User: The target is a DUF3850 domain-containing protein from Fusobacterium.

Target sequence: MKQVITFKSNPDYYEKEKLGLKCNTVRVFELCDDREYILRDIMSEEIKKEDVVLKIENNETGETFERMISDLTFFATNGVEIYVISWIHKDEVV

Starting nanobody: QVQLVESGGGLVQAGGSLRLSCAASGSNLKFYAMGWYRQAPGKQRELVAAIRFLLPPEYADSVKGRFTLSRDNAKNTVYLQMNSLKPEDTAVYYCNVEKRPDYWGQGTQVTVSS

In silico complex, binder last:
């Protein structure tokens, strides 16, 4: 069974993401965000990235699409941990 | 599954020092926050210190400058060096790994006498 993590995007980013012009999202998490725990589970090999579904949501329309994670990294700068979550583009069904 | 083994508690006079250890097993924990909480009788469990992999440790205001949290990722172990101990530090100290669900050790008693 696959876990789902959802990221909301503004409409401009959502369209680029849906079309494959942008295949990542860059996030900083507030405390106790369940999505961060899932991402750390992937990095620690507790779960496989193939068992997680990324859902990207247009924050104005509620429209969504789903992708598979291709890469996951993080780094720290200025006291903040930043996650770069990348996915495999998938053409939408006609 | 994660198992946490705490050690290093005991009885000490005020102004003394103790070093707590928490050894974790079961998986690679370097990307998780680990830390120490404490609970005195009749009080709620409170954060003492926590460390994330890429950031410096955070401390409760009551222990800043006296306690030092460190991490040895090769051993999956965190250490809490407690200096200048006060009777107010008397509590059961619990090791924690912030996962879903959280993992907790069984606790180690620290008693600071006047």
């Amino acid at each position: 069974m696959k876990q789902v993590i959802t990221f909301k995007s503004n409409p401009d980013y959502y369209e680029k993401e849906k079309l494959g012009l942008k295949c990542n999202t860059v996030r900083v998490f507030e405390l106790c965000d369940d999505r961060e725990y899932i991402l750390r589970d992937i990095m620690s090999e507790e779960i496989k990235k193939e068992d997680v579904v990324l859902k990207i949501e247009n924050n104005e329309t509620g429209e969504t699409f789903e992708r598979m994670i291709s890469d996951l990294t993080f780094f720290a700068t200025n006291g903040v941990e930043i996650y770069v979550i990348s996915w495999i583009h998938k053409d939408e069904v006609v | 599954q994660v198992q946490l083994v705490e050690s290093g508690g005991g009885l000490v006079q005020a102004g003394g020092s103790l070093r707590l250890s928490c050894a974790a097993s079961g998986s690679n924990l370097k990307f998780y926050a680990m830390g120490w909480y404490r609970q005195a009788p009749g009080k709620q469990r409170e954060l003492v210190a926590a460390i994330r992999f890429l950031l410096p440790p955070e401390y409760a205001d009551s222990v800043k400058g006296r306690f030092t949290l460190s991490r040895d990722n090769a051993k999956n172990t965190v250490y809490l060096q407690m200096n200048s101990l006060k009777p107010e530090d008397t509590a059961v100290y619990y090791c924690n790994v912030e996962k879903r669900p959280d993992y907790w050790g069984q606790g180690t008693q620290v008693t600071v006498s006047s």

All structures and binding effects here are computed by a model rather than measured.

Numbering each chain sequentially, what does F31Y in the binder's CDR1 do?

Expert: It is predicted to be tolerated, without gain, so the starting design remains the template for further substitutions. Like Phe31, Tyr31 makes a backbone hydrogen bond to target Arg40 and rests against Met43 and Phe74. It also reaches target Ser44.

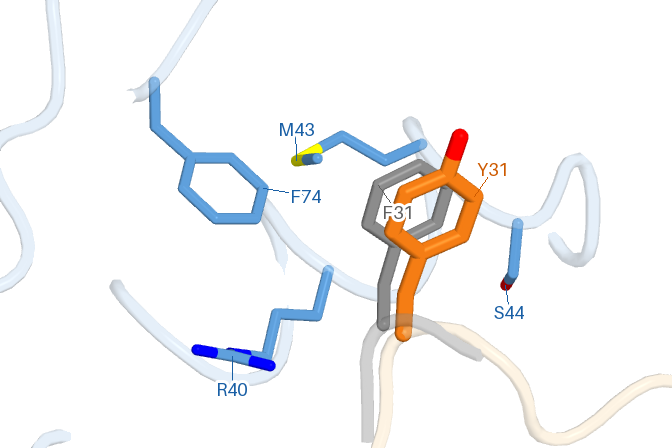
F31Y beside target Arg40, Met43, Ser44 and Phe74, with the old side chain gray, the new orange and target residues blue. Throughout, dashed lines are the polar contacts of just the one model drawn; only those that persist from model to model count as bonds in the text.

User: What about R52K in CDR2?

Expert: Predicted binding is about the same, and the template stays. Arg52 forms salt bridges with target Glu36 and Glu81, close to the like-charged Arg40. Lysine keeps the charge, but its placement is too uncertain to tell whether the bridges survive.

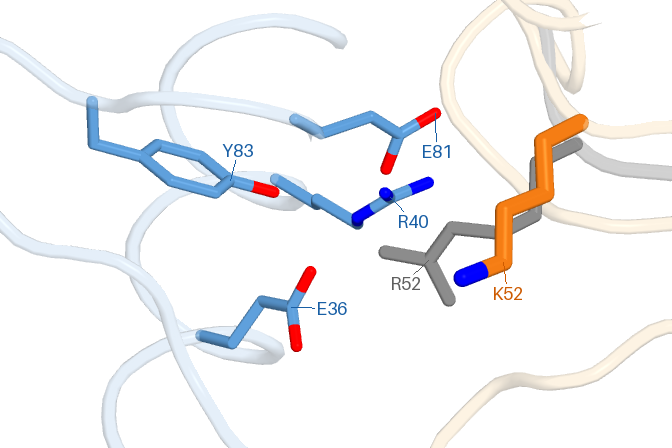
R52K with target Glu36, Arg40, Glu81 and Tyr83.

User: And Y32R in CDR1?

Expert: It is predicted to be neutral and is not kept. Tyr32 lies against target Arg40 and Ser44 and hydrogen-bonds to Asp41. Arg32 forms salt bridges with target Asp41 and Glu46, but binder Lys99 loses its own to Asp41, so gain and loss may cancel.

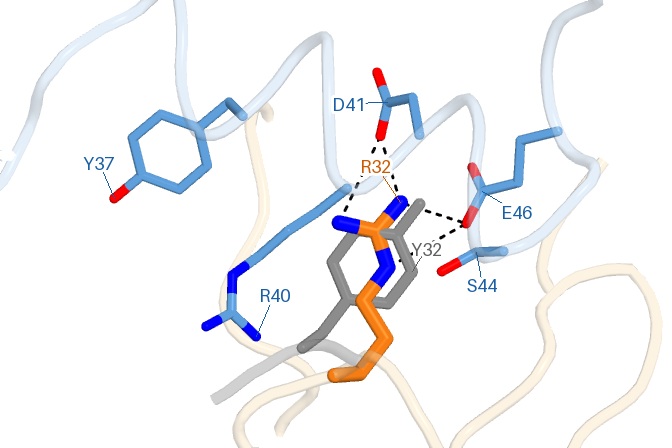
Y32R with target Arg40, Asp41, Ser44 and Glu46.

User: What if F31Y is combined with K99G in CDR3?

Expert: The modelled interaction gets weaker, so the variant is dropped. Neither new residue is placed reliably. Since F31Y alone is tolerated, the likely cause is removing Lys99, which pairs with target Asp41 and Glu46.

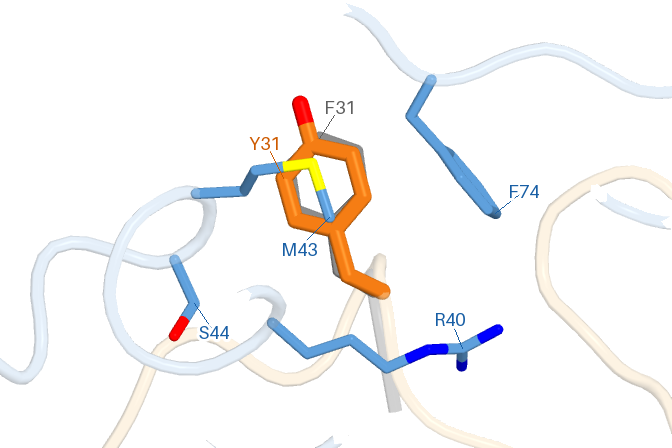
F31Y with target Arg40, Met43, Ser44 and Phe74.

User: How do E98Q and R100E fare together in CDR3?

Expert: They are predicted to impair binding and are discarded. In the template, Glu98 only grazes target Tyr37, while Arg100 leans on that ring and pairs with target Asp34. The new positions are uncertain. Glu100 might repel Asp34, but the two effects cannot be separated.

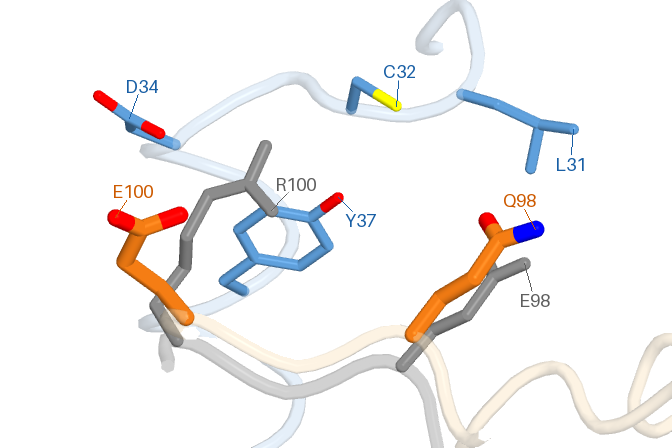
E98Q and R100E with target Asp34 and Tyr37.

User: What does E98D do alone?

Expert: It is predicted to improve binding, and this variant becomes the template. Asp98 sits against target Tyr37 and hydrogen-bonds to it, suggesting that the shorter side chain positions its carboxylate better. The gain comes although binder Arg100 loses its salt bridge to target Asp34.

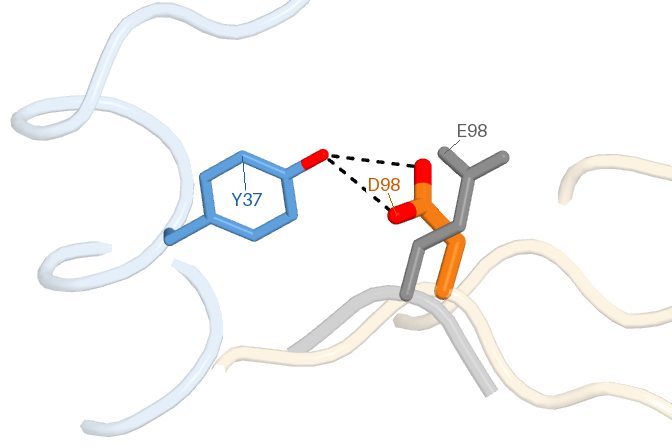
E98D with target Tyr37.

User: And L55H in CDR2?

Expert: This substitution is predicted to be damaging, so Leu55 stays. Histidine keeps leucine's contacts with target Gly79 and Glu81 and adds a hydrogen bond to the latter. However, binder Arg52 loses its bridge to target Glu36 and its packing against Glu81, and binder Phe31 leaves target Phe74. These losses probably outweigh the new bond.

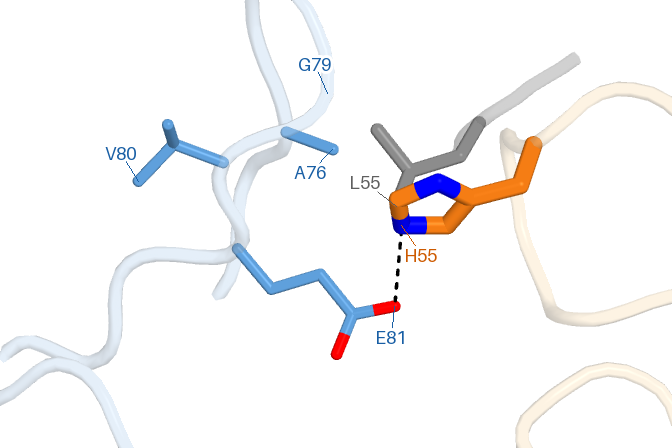
L55H with target Ala76, Gly79, Val80 and Glu81.

User: What about F31Y with M34V, both in CDR1?

Expert: The modelled interaction gets stronger, and both enter the template. Tyr31 again adds target Ser44, while neither methionine nor valine at binder position 34 has a lasting target contact. Binder Tyr32 gains hydrogen bonds to target Ser44 and Glu46 and packs against the latter, as binder Asn28 loses its backbone bond to Ser44. The loop may be settling differently.

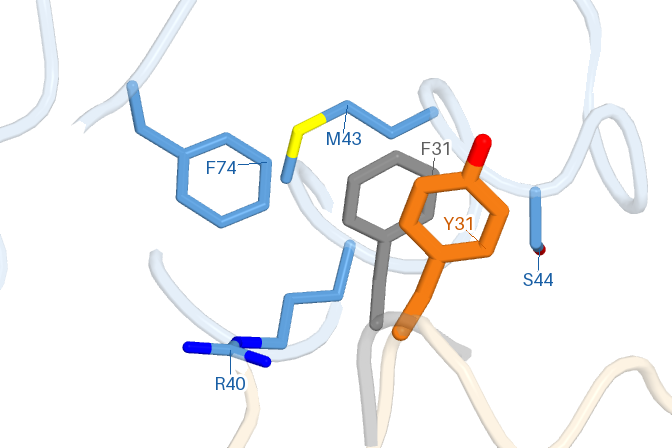
F31Y with target Arg40, Met43, Ser44 and Phe74.

User: What happens on reverting with Y31F?

Expert: Predicted binding hardly changes, and the template keeps Tyr31. Phe31 still touches target Met43 and Ser44 but loses Phe74 and the backbone bond to Arg40. With Val34 still present, this points to M34V as the source of the preceding gain, presumably an indirect one.

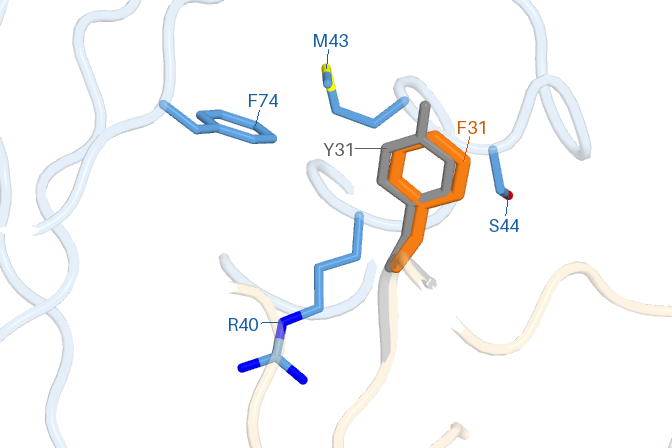
Y31F with target Arg40, Met43, Ser44 and Phe74.

User: How does S27F in CDR1 fare?

Expert: It is predicted to impair binding and is left out. Ser27 hydrogen-bonds to target Glu46, whereas phenylalanine merely rests against it, and binder Tyr32 loses its hold on Glu46 too. That carboxylate seems to prefer hydroxyl partners to a nonpolar ring.

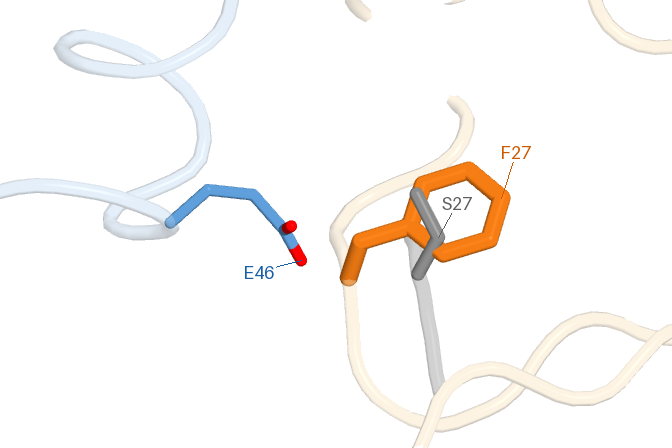
S27F with target Glu46.

User: What does Y32R do on the current template?

Expert: The modelled interaction gets much weaker, so Tyr32 stays. The tyrosine now hydrogen-bonds to target Asp41, Ser44 and Glu46, and arginine finds no well-defined position. A substitution that is neutral in the starting design plausibly costs more once this network exists.

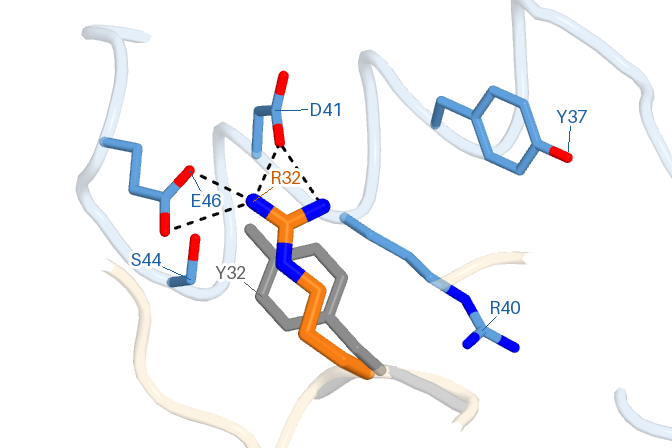
Y32R with target Arg40, Asp41, Ser44 and Glu46.

User: And F53L in CDR2 with D98N in CDR3?

Expert: The pair is predicted to be damaging and is not adopted. Leu53 retains contact with target Phe74 and the backbone bond to Glu81, adding Arg40. Asn98 still hydrogen-bonds to target Tyr37, but binder Arg100 trades its own bond to Tyr37 for a bridge to target Asp34. Losing the charge at 98 may redirect Arg100, though neither substitution is isolated.

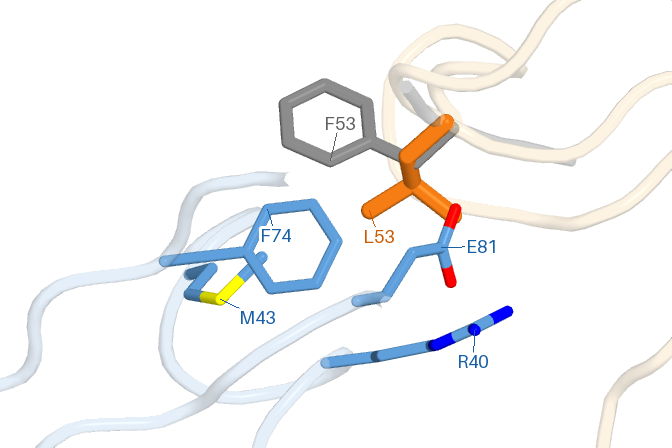
F53L with target Arg40, Met43, Phe74 and Glu81.

User: What about Y31W with R100W?

Expert: This variant is predicted to impair binding severely, and the template stands. Trp31 keeps its packing but loses the backbone bond to target Arg40, and Trp100 touches target Tyr37 without arginine's hydrogen bond. Binder Phe53 also loses its backbone bond to target Glu81. Larger rings apparently do not replace these polar contacts.

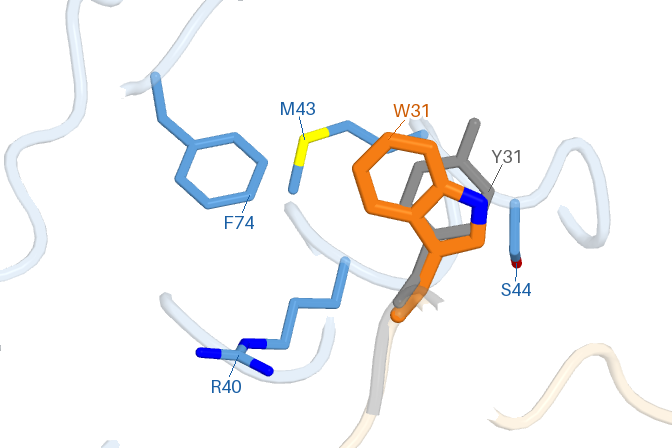
Y31W with target Arg40, Met43, Ser44 and Phe74.

User: What does F53P do?

Expert: It is predicted to be advantageous and joins the template. Pro53 keeps contact with target Phe74 and adds Arg40, giving up the backbone bond to Glu81. Leu53 also reaches Arg40, so contacts alone do not clearly explain the gain. Proline may stiffen CDR2 in a suitable shape.

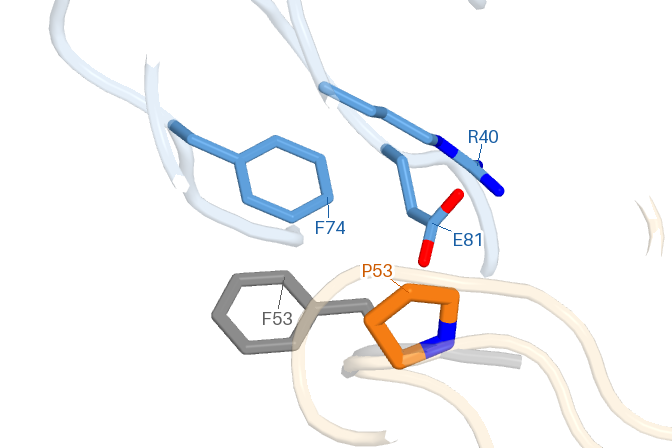
F53P with target Arg40, Phe74 and Glu81.

User: And L55I with D98I?

Expert: The modelled interaction gets far weaker, so neither is kept. Like leucine, Ile55 touches target Gly79 and Glu81. Ile98 still meets target Tyr37, but the hydrogen bonds to it from binder positions 98 and 100 both vanish. That loss is a plausible cause, although L55I may contribute.

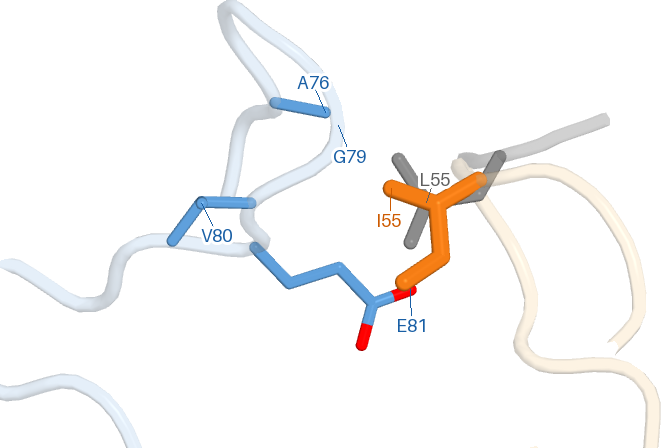
L55I with target Ala76, Gly79, Val80 and Glu81.

User: How does R100W fare alone?

Expert: It is predicted to impair binding, so Arg100 remains. Tryptophan keeps the packing against target Tyr37 but lacks the hydrogen bond, which probably explains the drop. The larger drop alongside Y31W suggests that Trp31 also hurts, though the templates differ.

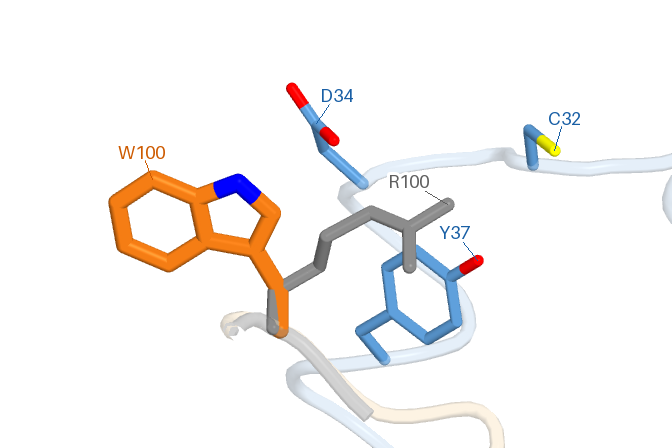
R100W with target Cys32, Asp34 and Tyr37.

User: Which design comes out best, and what does this target want from a binder?

Expert: The best design carries F31Y, M34V, F53P and E98D: QVQLVESGGGLVQAGGSLRLSCAASGSNLKYYAVGWYRQAPGKQRELVAAIRPLLPPEYADSVKGRFTLSRDNAKNTVYLQMNSLKPEDTAVYYCNVDKRPDYWGQGTQVTVSS

Its predicted binding is far better than that of the starting nanobody, with moderate confidence in the modelled interface.

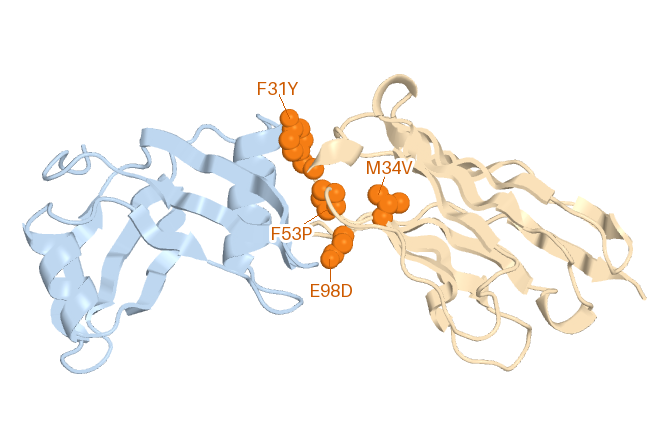
The final complex, with the target pale blue, the binder pale orange and the substituted side chains as orange spheres.

The predictions favor polar partners for target Asp41, Ser44 and Glu46, supplied by the hydroxyls of binder Ser27 and Tyr32 and the positive charge of Lys99. Target Tyr37 is best served by hydrogen bonds from a short acid at binder position 98 and arginine at 100. Binder position 31 accepts phenylalanine or tyrosine against target Met43, and valine at 34 appears to help indirectly.

In CDR2, they favor a positive residue at 52 near target Glu36 and Glu81, followed by nonpolar Pro53, Leu54 and Leu55 over the target strands bearing Phe74 and Glu81.

They disfavor phenylalanine at binder position 27, histidine at 55, tryptophan at 100 and, once the tyrosine's network forms, arginine at 32. Less certainly, paired substitutions argue against tryptophan at 31, removing the charge at 98 or 99, and reversing it at 100.